Substitutions in an antibody Fv directed at a DUF951 protein

The target is a DUF951 domain-containing protein from a Clostridiales bacterium, or possibly one domain of it: MPLPLSVGEKVKMKKKHPCGGDVFTLQRVGADIRASCDTCGSHIRMPRRDFEKRIKKIEGAEVNSSPDRGKELEKGAD

The starting binder is an antibody Fv with heavy and light variable domains: VH: EVQLQESGPSLVKPSQTLSLTCSVTGDSIKLRQQNWIRKFPGNKLEYMGYIYYFGGADYNPSLKSRISITRDTSKNQYYLQLNSVTTEDTATYYCAREHGEIPLAYWGQGTTLTVSS VL: DVLMTQTPLSLPVSLGDQASISCRSSQSLLDENGNEYLEWYLQKPGQSPKLLIYKASNRASGVPDRFSGSGSGTDFTLKISRVEAEDLGVYYCFQSGFSGYTFGAGTKLELK

This is the structural model for those sequences.
Amino acid sequence: MPLPLSVGEKVKMKKKHPCGGDVFTLQRVGADIRASCDTCGSHIRMPRRDFEKRIKKIEGAEVNSSPDRGKELEKGAD
Amino acid sequence: EVQLQESGPSLVKPSQTLSLTCSVTGDSIKLRQQNWIRKFPGNKLEYMGYIYYFGGADYNPSLKSRISITRDTSKNQYYLQLNSVTTEDTATYYCAREHGEIPLAYWGQGTTLTVSS
Amino acid sequence: DVLMTQTPLSLPVSLGDQASISCRSSQSLLDENGNEYLEWYLQKPGQSPKLLIYKASNRASGVPDRFSGSGSGTDFTLKISRVEAEDLGVYYCFQSGFSGYTFGAGTKLELK
Repeated sequence: MPLPLSVGEKVKMKKKHPCGGDVFTLQRVGADIRASCDTCGSHIRMPRRDFEKRIKKIEGAEVNSSPDRGKELEKGAD
Repeated sequence: EVQLQESGPSLVKPSQTLSLTCSVTGDSIKLRQQNWIRKFPGNKLEYMGYIYYFGGADYNPSLKSRISITRDTSKNQYYLQLNSVTTEDTATYYCAREHGEIPLAYWGQGTTLTVSS
Repeated sequence: DVLMTQTPLSLPVSLGDQASISCRSSQSLLDENGNEYLEWYLQKPGQSPKLLIYKASNRASGVPDRFSGSGSGTDFTLKISRVEAEDLGVYYCFQSGFSGYTFGAGTKLELK
């Protein structure tokens, strides 16, 4: 029953990120979803069920064959 | 650099509402998500909840009936409200912000609140 | 809710000792991509908690290599190969894999 979501996929969200962007790249797919805004790079998270309700469109054109595309923690600065 | 600082009363009576503020400098909160955590006497930590990028929140189920987390992006502040407190709510309260995949990367200094009649 | 059981609750050491702290979760923290969403924090006296380890085994920036995290699924360990005075404080494991994130009860690392 859950949507087939994978790390690295892009989704268009029903509500835009406050920066104005509405496309997010999935960084973690589990009981929580973590994603980064493609426009500003900010990370978001929410429970998967809540995230799935807010998806407008899954951007299937983006190939998601990578198991993990997360970034390491940067030292100091944002 | 990003800094978070908690503020609010140090003493609250049972049955009252606790209200705390997390003030952020060095970055706008508009694009960020933030957490509240508390530490009880005896060093137990409890995750209380966090606020989403659009202003909605997700709460620890044990607190769900009493807790509210909000924000004011124009003041660059987050808020914690906890209703109907008891002596068991005596704790040091922290706000914390994520960085990338690290959920609690930046922490405030903490503010201690005692609930006592 | 995911219960995090941390042992021991108090760990007296001499400087230079190896220290080992155990954390067990009531559910596997392994996600479908092979990541373990388990963090370790240290709170030194008078300070706020600071991150030591994320995703079970990755040291945060600036953390000395005498700290190491290991484990998988439900059983995790933090090791300190040679305890220094600056390592004293309370260590917490934390799961961020399931909504309703939870901490272990803490392990106080203190001098004998």

The site centers on the target's strand from S42 to P47. Around it lie the strand residues F24, R28, D32 and R34, a loop from K15 to C19, and the helical R54. Binder residues are marked heavy or light and numbered sequentially along each chain. All structures and binding effects here are computed, and none has been tested by experiment. Each variant is compared with the parent sequence, meaning the best design so far.

Variant 1 changes D to T at heavy position 27, Y to A at heavy 53 and S to K at light 96. Heavy D27 has no consistent contact, heavy Y53 lies against target H17, P18, I44 and M46, and light S96 makes backbone hydrogen bonds with target R28 and R34. The variant's predicted grip is looser, and the parent stays. No reliable complex emerges, but lost packing or a lysine placed beside arginines could be responsible.

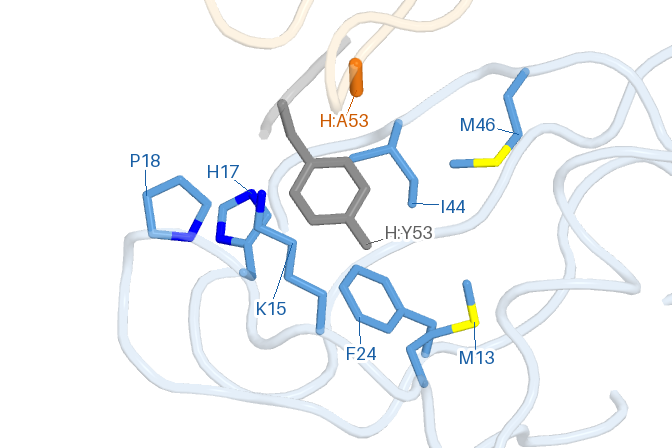
Heavy Y53A near target H17, P18, I44 and M46, with the old side chain gray, the new one orange and target residues blue. Each close-up shows one of several predicted models, with close polar atoms joined by dashes; the description keeps to bonds found in a majority of the models.

Variant 2 changes F to R at heavy position 54, which rests on target R54, and S to F at light 99, which grazes target D32. Predicted binding worsens, and both are discarded. The binder's placement is uncertain, though an added positive charge plausibly suits this basic surface poorly.

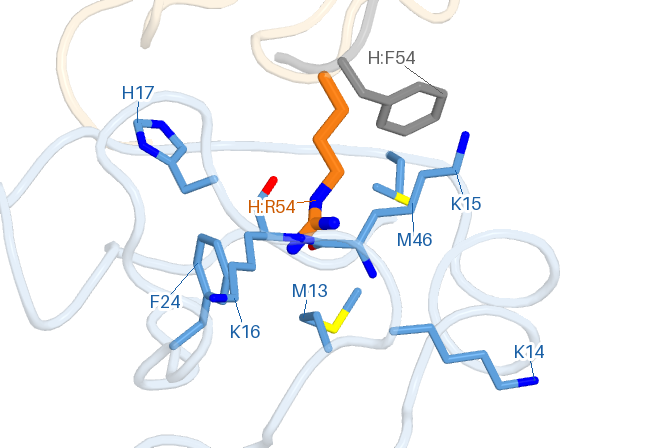
Heavy F54R, laid onto the parent's pose, near target K15, K16, H17 and M46.

Variant 3 changes L to F at heavy position 31, Y to E at heavy 50 and D to I at heavy 58. Heavy L31 covers target H17 to C19 and bonds through its backbone to S42. Heavy Y50 lies on target R45 and hydrogen-bonds to the backbone of R45 and M46, while heavy D58 touches P47. These substitutions leave an about equally good binder in the prediction, so the parent stays. The pose shifts, heavy F31 and I58 keep the old packing, and heavy E50 forms a salt bridge with target R45. That gain may be offset by lost hydrogen bonds, including those to target S42 and R28.

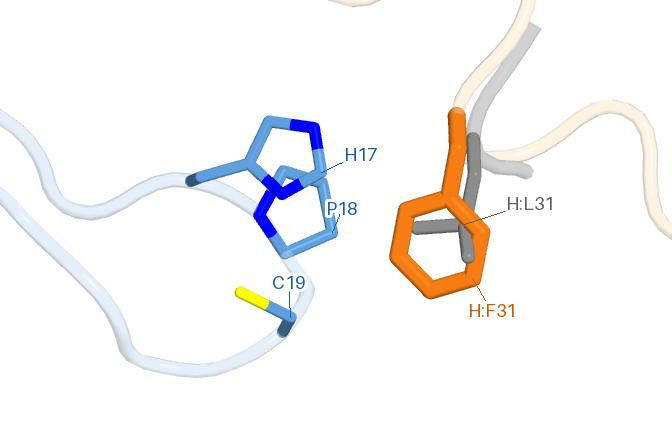
Heavy L31F beside target H17, P18 and C19, with the parent laid onto the new pose.

Variant 4 changes N to W at light position 33, Y to W at light 37 and S to W at light 61. Light N33 touches target V7, light Y37 lies against R28, and light S61 has no regular partner. The modeled grip is looser, and the parent is retained. The tryptophans may be too bulky, but no dependable structure is available to confirm this.

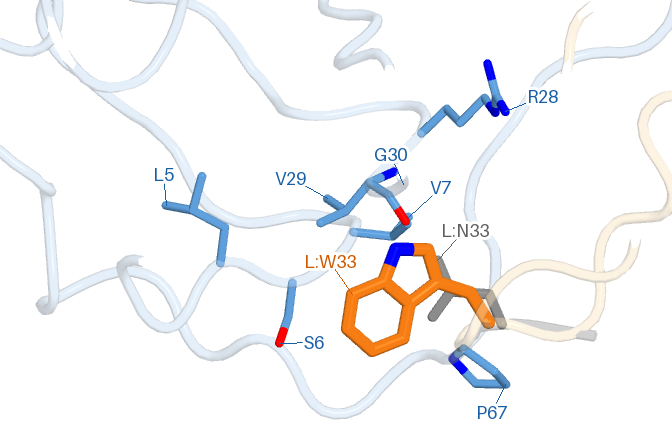
Light N33W, laid onto the parent's pose, near target V7, R28 and V29.

Variant 5 changes Y to E at heavy position 50, H to D at heavy 99 and S to D at light 96. Heavy Y50 engages target R45 and M46, heavy H99 has no steady partner, and light S96 bonds to target R28 and R34. Predicted binding improves, and this becomes the parent sequence. Heavy E50 forms a salt bridge with target R45 and light D96 another with R34, while heavy D99 stays out of contact. Light Y37 gains packing on target R34, and light Y101 loses it on R45. Charge complementarity is the likely benefit, although no single substitution can be credited.

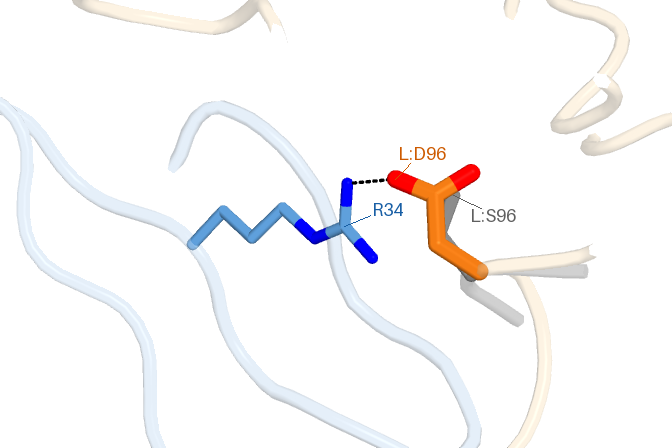
Light S96D beside target R34.

Variant 6 changes Q to S at heavy position 33 and Y to N at both heavy 52 and 53. Heavy Q33 touches target I44 and bonds to the R45 backbone, heavy Y52 covers R45 to P47, and heavy Y53 covers H17, P18 and I44. The result is a much weaker predicted binder, which is set aside. Its position is unresolved, and shrinking these neighbors together may remove too much of the interface at once.

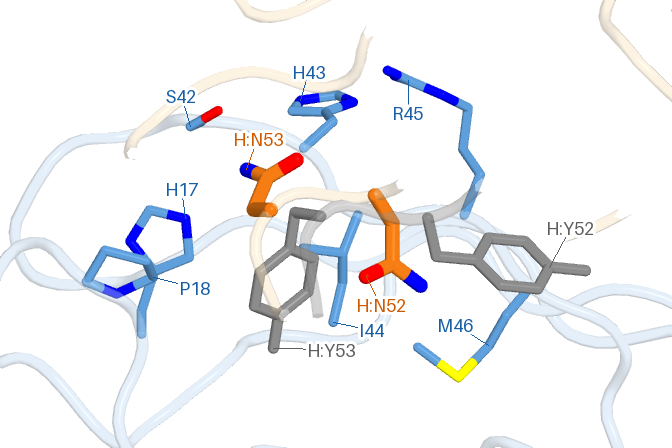
Heavy Y53N and Y52N near target H17, P18, I44, R45 and M46.

Variant 7 changes Q to D at heavy position 33, next to target I44 and R45, and Y to P at heavy 53, over target H17, P18 and I44. The predicted grip is far looser, so the parent stands. With no trustworthy complex, the cause is unclear. One possibility is that heavy D33 and E50 crowd too much negative charge around the same arginine.

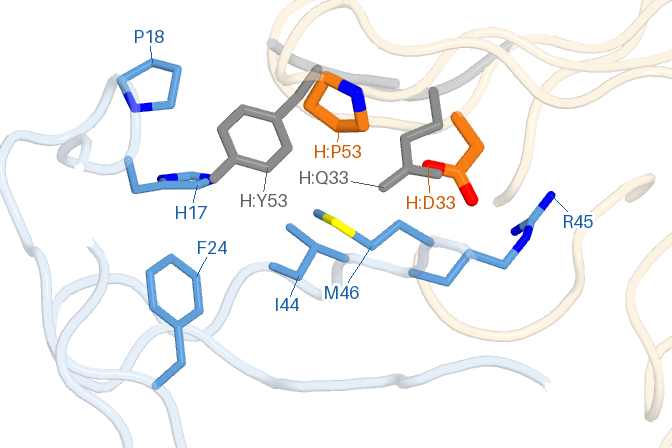
Heavy Y53P and Q33D, laid onto the parent's pose, near target H17, P18, I44 and R45.

Variant 8 changes only Y to F at heavy position 53, the ring against target H17, P18 and I44. Computed binding worsens, and the substitution is dropped. The model finds no settled arrangement. Only a hydroxyl is removed, and it makes no evident hydrogen bond to the target in this parent, so the contacts do not explain the loss.

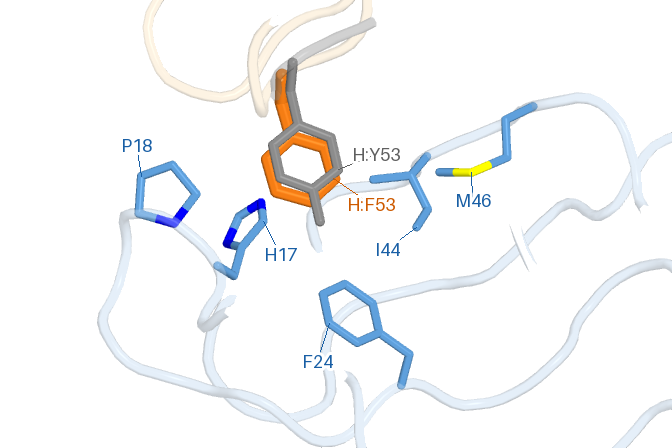
Heavy Y53F near target H17, P18, F24, I44 and M46.

Variant 9 changes Y to F at heavy position 52, E to Y at heavy 98 and D to Q at light 96. Heavy Y52 covers target R45 to P47, heavy E98 brushes R45, and light D96 has a salt bridge and backbone bond with R34. These leave a weaker binder in the prediction, and none is kept. The docking is uncertain, but removing acids beside target arginines is a reasonable suspect.

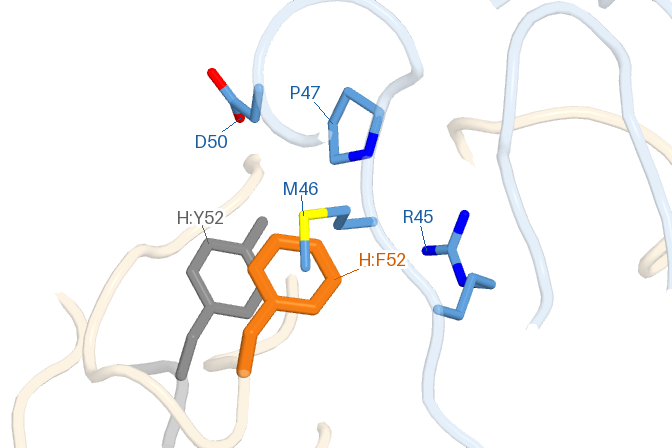
Heavy Y52F near target R45, M46, P47 and D50.

Variant 10 changes only Y to P at heavy position 53, again at target H17, P18 and I44. The expected grip is looser, and the parent is unchanged. No clear binding mode results. Proline offers less surface and restricts the backbone, which this particular parent may not accommodate.

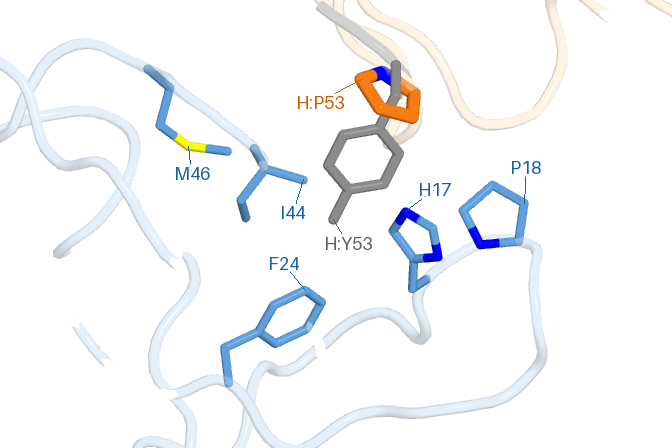
Heavy Y53P near target H17, P18, F24, I44 and M46.

Variant 11 changes R to E at heavy position 32, which has no lasting contact in the current parent. Predicted binding improves, and the variant becomes the parent sequence. Heavy E32 hydrogen-bonds to target S42, while heavy E98 regains a salt bridge and light Y101 regains packing, both with target R45. Here the gain belongs to one substitution, probably through the hydrogen bond and a better charge match with the basic site.

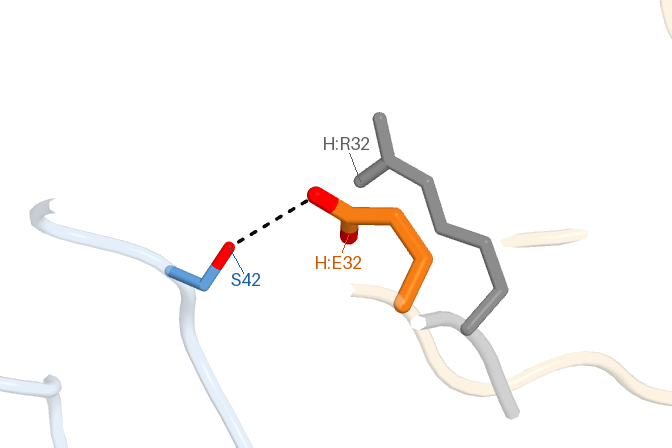
Heavy R32E beside target S42.

Variant 12 changes F to H at heavy position 54 and Y to W at light 101. Heavy F54 lies against target K15, M46 and R54, and light Y101 hydrogen-bonds to D32 and rests on R45. The pair leaves a much weaker predicted binder and is discarded. Although the complex is poorly defined, histidine may be too polar for the methionine contact, and tryptophan lacks tyrosine's hydrogen-bonding hydroxyl.

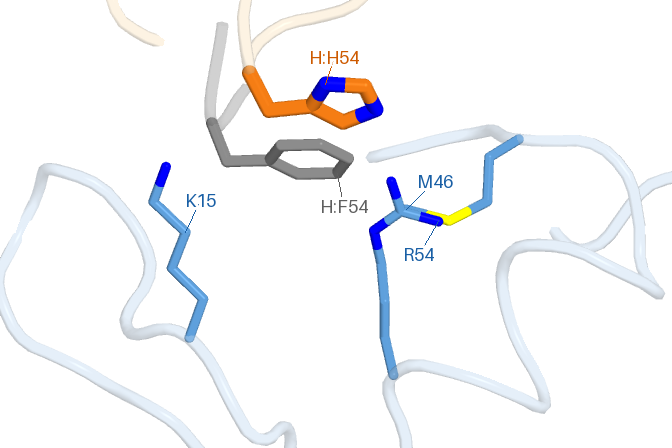
Heavy F54H near target K15, M46 and R54.

Variant 13 changes Y to N at heavy position 52, G to L at heavy 100 and Y to W at light 37. Heavy Y52 covers target M46 and P47, heavy G100 skims H43, and light Y37 meets R28 and R34. The modeled grip is far looser, so the parent remains. No convincing placement is found. Added bulk at heavy 100 or light 37 may be to blame, but the effects cannot be separated.

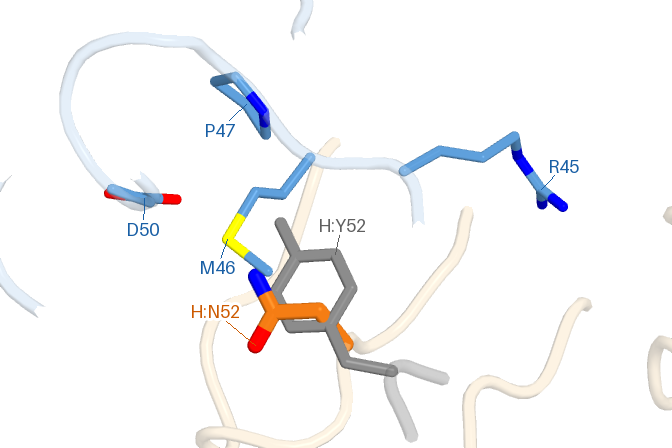
Heavy Y52N near target R45, M46, P47 and D50.

Variant 14 changes E back to Y at heavy position 50 and Y to P at heavy 53. Heavy E50 has its salt bridge with target R45. Heavy Y53 now bonds to the target K15 backbone and packs against K15, H17, P18, F24, I44 and M46. Predicted binding improves, making this the parent sequence. Heavy Y50 rests on target R45, heavy P53 touches only P18, and the bond from heavy E32 to target S42 disappears. Heavy F54 now reaches target H17, F24 and I44, apparently taking over from the missing ring. Since variant 10 carries the same proline, its effect seems to depend on the residues at heavy 32, heavy 50 or both.

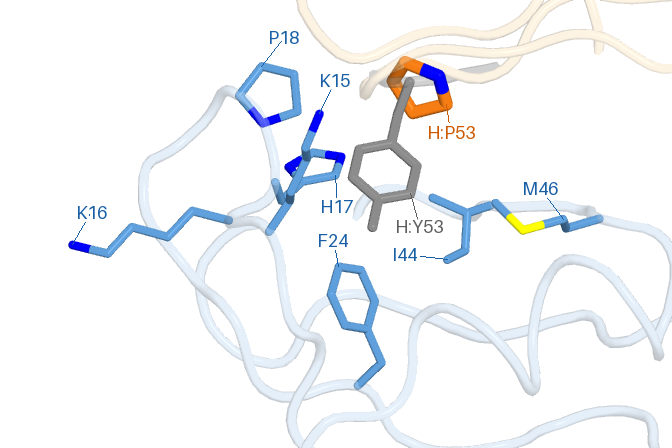
Heavy Y53P near target K15, H17, P18, F24, I44 and M46.

Variant 15 changes L to Y at heavy position 31, Q to D at heavy 33 and F to Y at heavy 54. Heavy L31 covers target H17 to C19, heavy Q33 engages I44 and R45, and heavy F54 sits against H17, F24, I44 and M46. These leave a far weaker binder by prediction, and the parent holds. The orientation is undetermined, but a hydroxyl at heavy 54 may fit badly among mostly nonpolar neighbors.

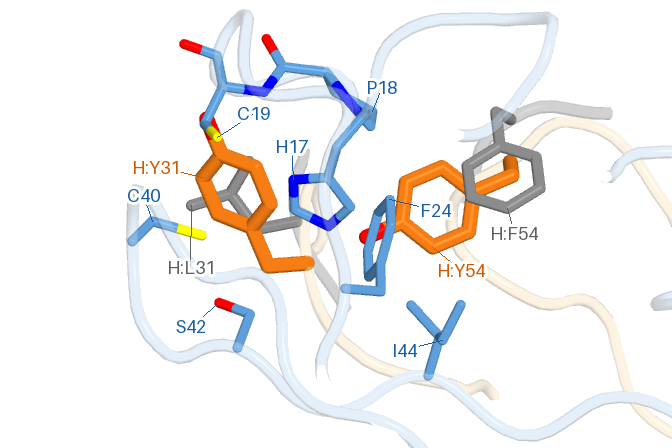
Heavy F54Y and L31Y, laid onto the parent's pose, near target H17, P18, C19, F24 and I44.

Variant 16 changes D to L at heavy position 58, E to D at heavy 101 and P to Q at heavy 103. Heavy D58 touches target P47, heavy E101 makes a backbone bond to R34, and heavy P103 rests on R45. The computed grip is much looser, and all are dropped. The model gives no firm complex. Losing the proline could reshape the third heavy-chain binding loop, though this is conjecture.

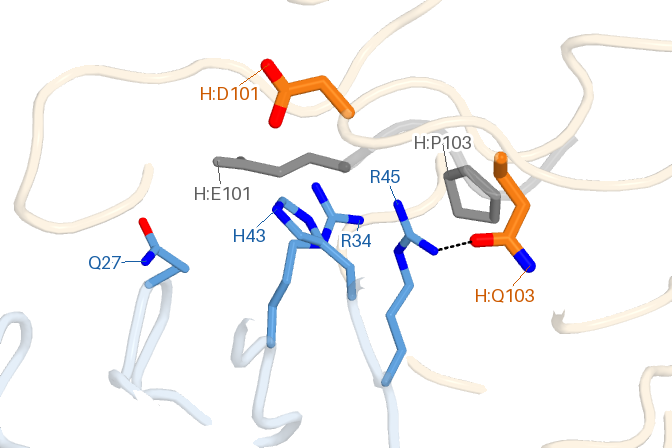
Heavy P103Q and E101D near target Q27, R34, H43 and R45.

Variant 17 changes Q to D at heavy position 33, Y to N at heavy 52 and G to V at light 97. Heavy Q33 packs on target I44 and R45 and bonds to the R45 backbone. Heavy Y52 covers target M46, P47 and R54 and bonds to D50, while light G97 makes a backbone bond to R28. Predicted binding improves, and this becomes the parent sequence. Heavy D33 keeps the glutamine's contacts and adds a salt bridge with target R45, heavy N52 bonds to the R45 backbone, and light V97 only grazes R28. Light D96 gains a salt bridge with target R28, and heavy E32 recovers its bond to S42. These gains presumably outweigh the lost packing and the approach of heavy D58 to the like-charged target D32. Both heavy substitutions also occur in poorer variants, so the combination appears to matter.

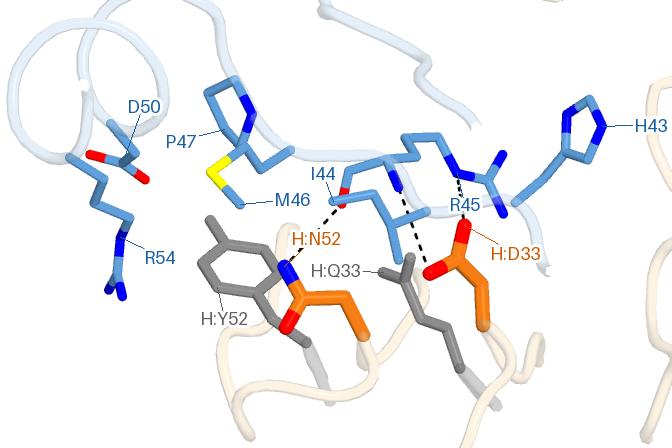
Heavy Q33D and Y52N near target I44, R45, M46, P47 and D50.

Variant 18 changes F to Y at heavy position 54 and D to E at heavy 58. Heavy F54 lies against target K15 to H17, I44 and M46, and heavy D58 touches P47 near D32. The pair leaves a much weaker predicted binder and is not kept. The antibody adopts a different pose, with heavy Y54 on target P2 and R48, and heavy E58 touching V7 and bonding to its backbone. Either the added hydroxyl or the longer acid may disturb the original fit.

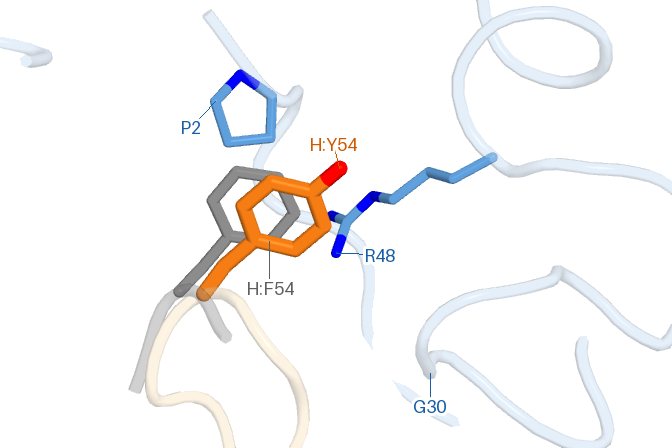
Heavy F54Y near target P2, G30 and R48, with the parent laid onto the new pose.

The best design overall is variant 17: VH: EVQLQESGPSLVKPSQTLSLTCSVTGDSIKLEDQNWIRKFPGNKLEYMGYINPFGGADYNPSLKSRISITRDTSKNQYYLQLNSVTTEDTATYYCAREDGEIPLAYWGQGTTLTVSS VL: DVLMTQTPLSLPVSLGDQASISCRSSQSLLDENGNEYLEWYLQKPGQSPKLLIYKASNRASGVPDRFSGSGSGTDFTLKISRVEAEDLGVYYCFQDVFSGYTFGAGTKLELK

It differs from the start by heavy E32, D33, N52, P53 and D99, and light D96 and V97. It is predicted to bind far better, with moderate confidence in the modeled interface.

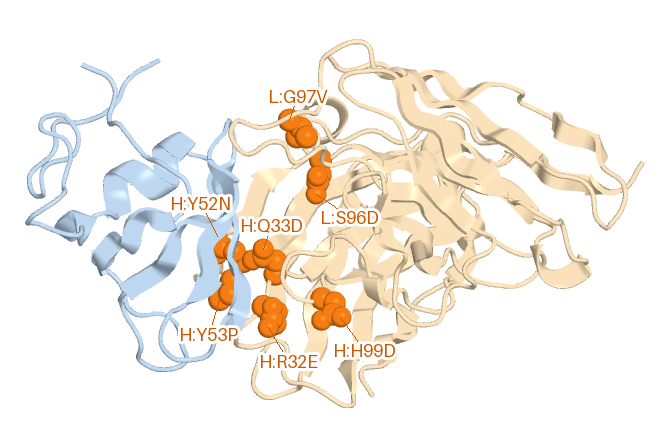
The final complex, with the target pale blue, the binder pale orange and side chains that differ from the start as orange spheres.

The predictions favor acids placed against this target's arginines: heavy D33 and E98 at R45, and light D96 at R28 and R34. Around target R45 they also favor a tyrosine ring at heavy 50 and small hydrogen-bonding side chains, heavy N35 and N52. Heavy E32, at target S42, is the only gain shown by a lone substitution. The target's K15 to C19 loop, with I44 and M46, takes nonpolar packing from heavy L31, P53 and F54. Light Y37 supplies a ring against target R28, and light Y101 hydrogen-bonds to D32 and R34.

The predictions argue against adding positive charge, giving up the acid at light 96, putting tryptophan at the light-chain contacts and replacing heavy F54, although those changes always come with others. Heavy D33, N52 and P53 are favored in their final setting, and each should be judged together with its neighbors.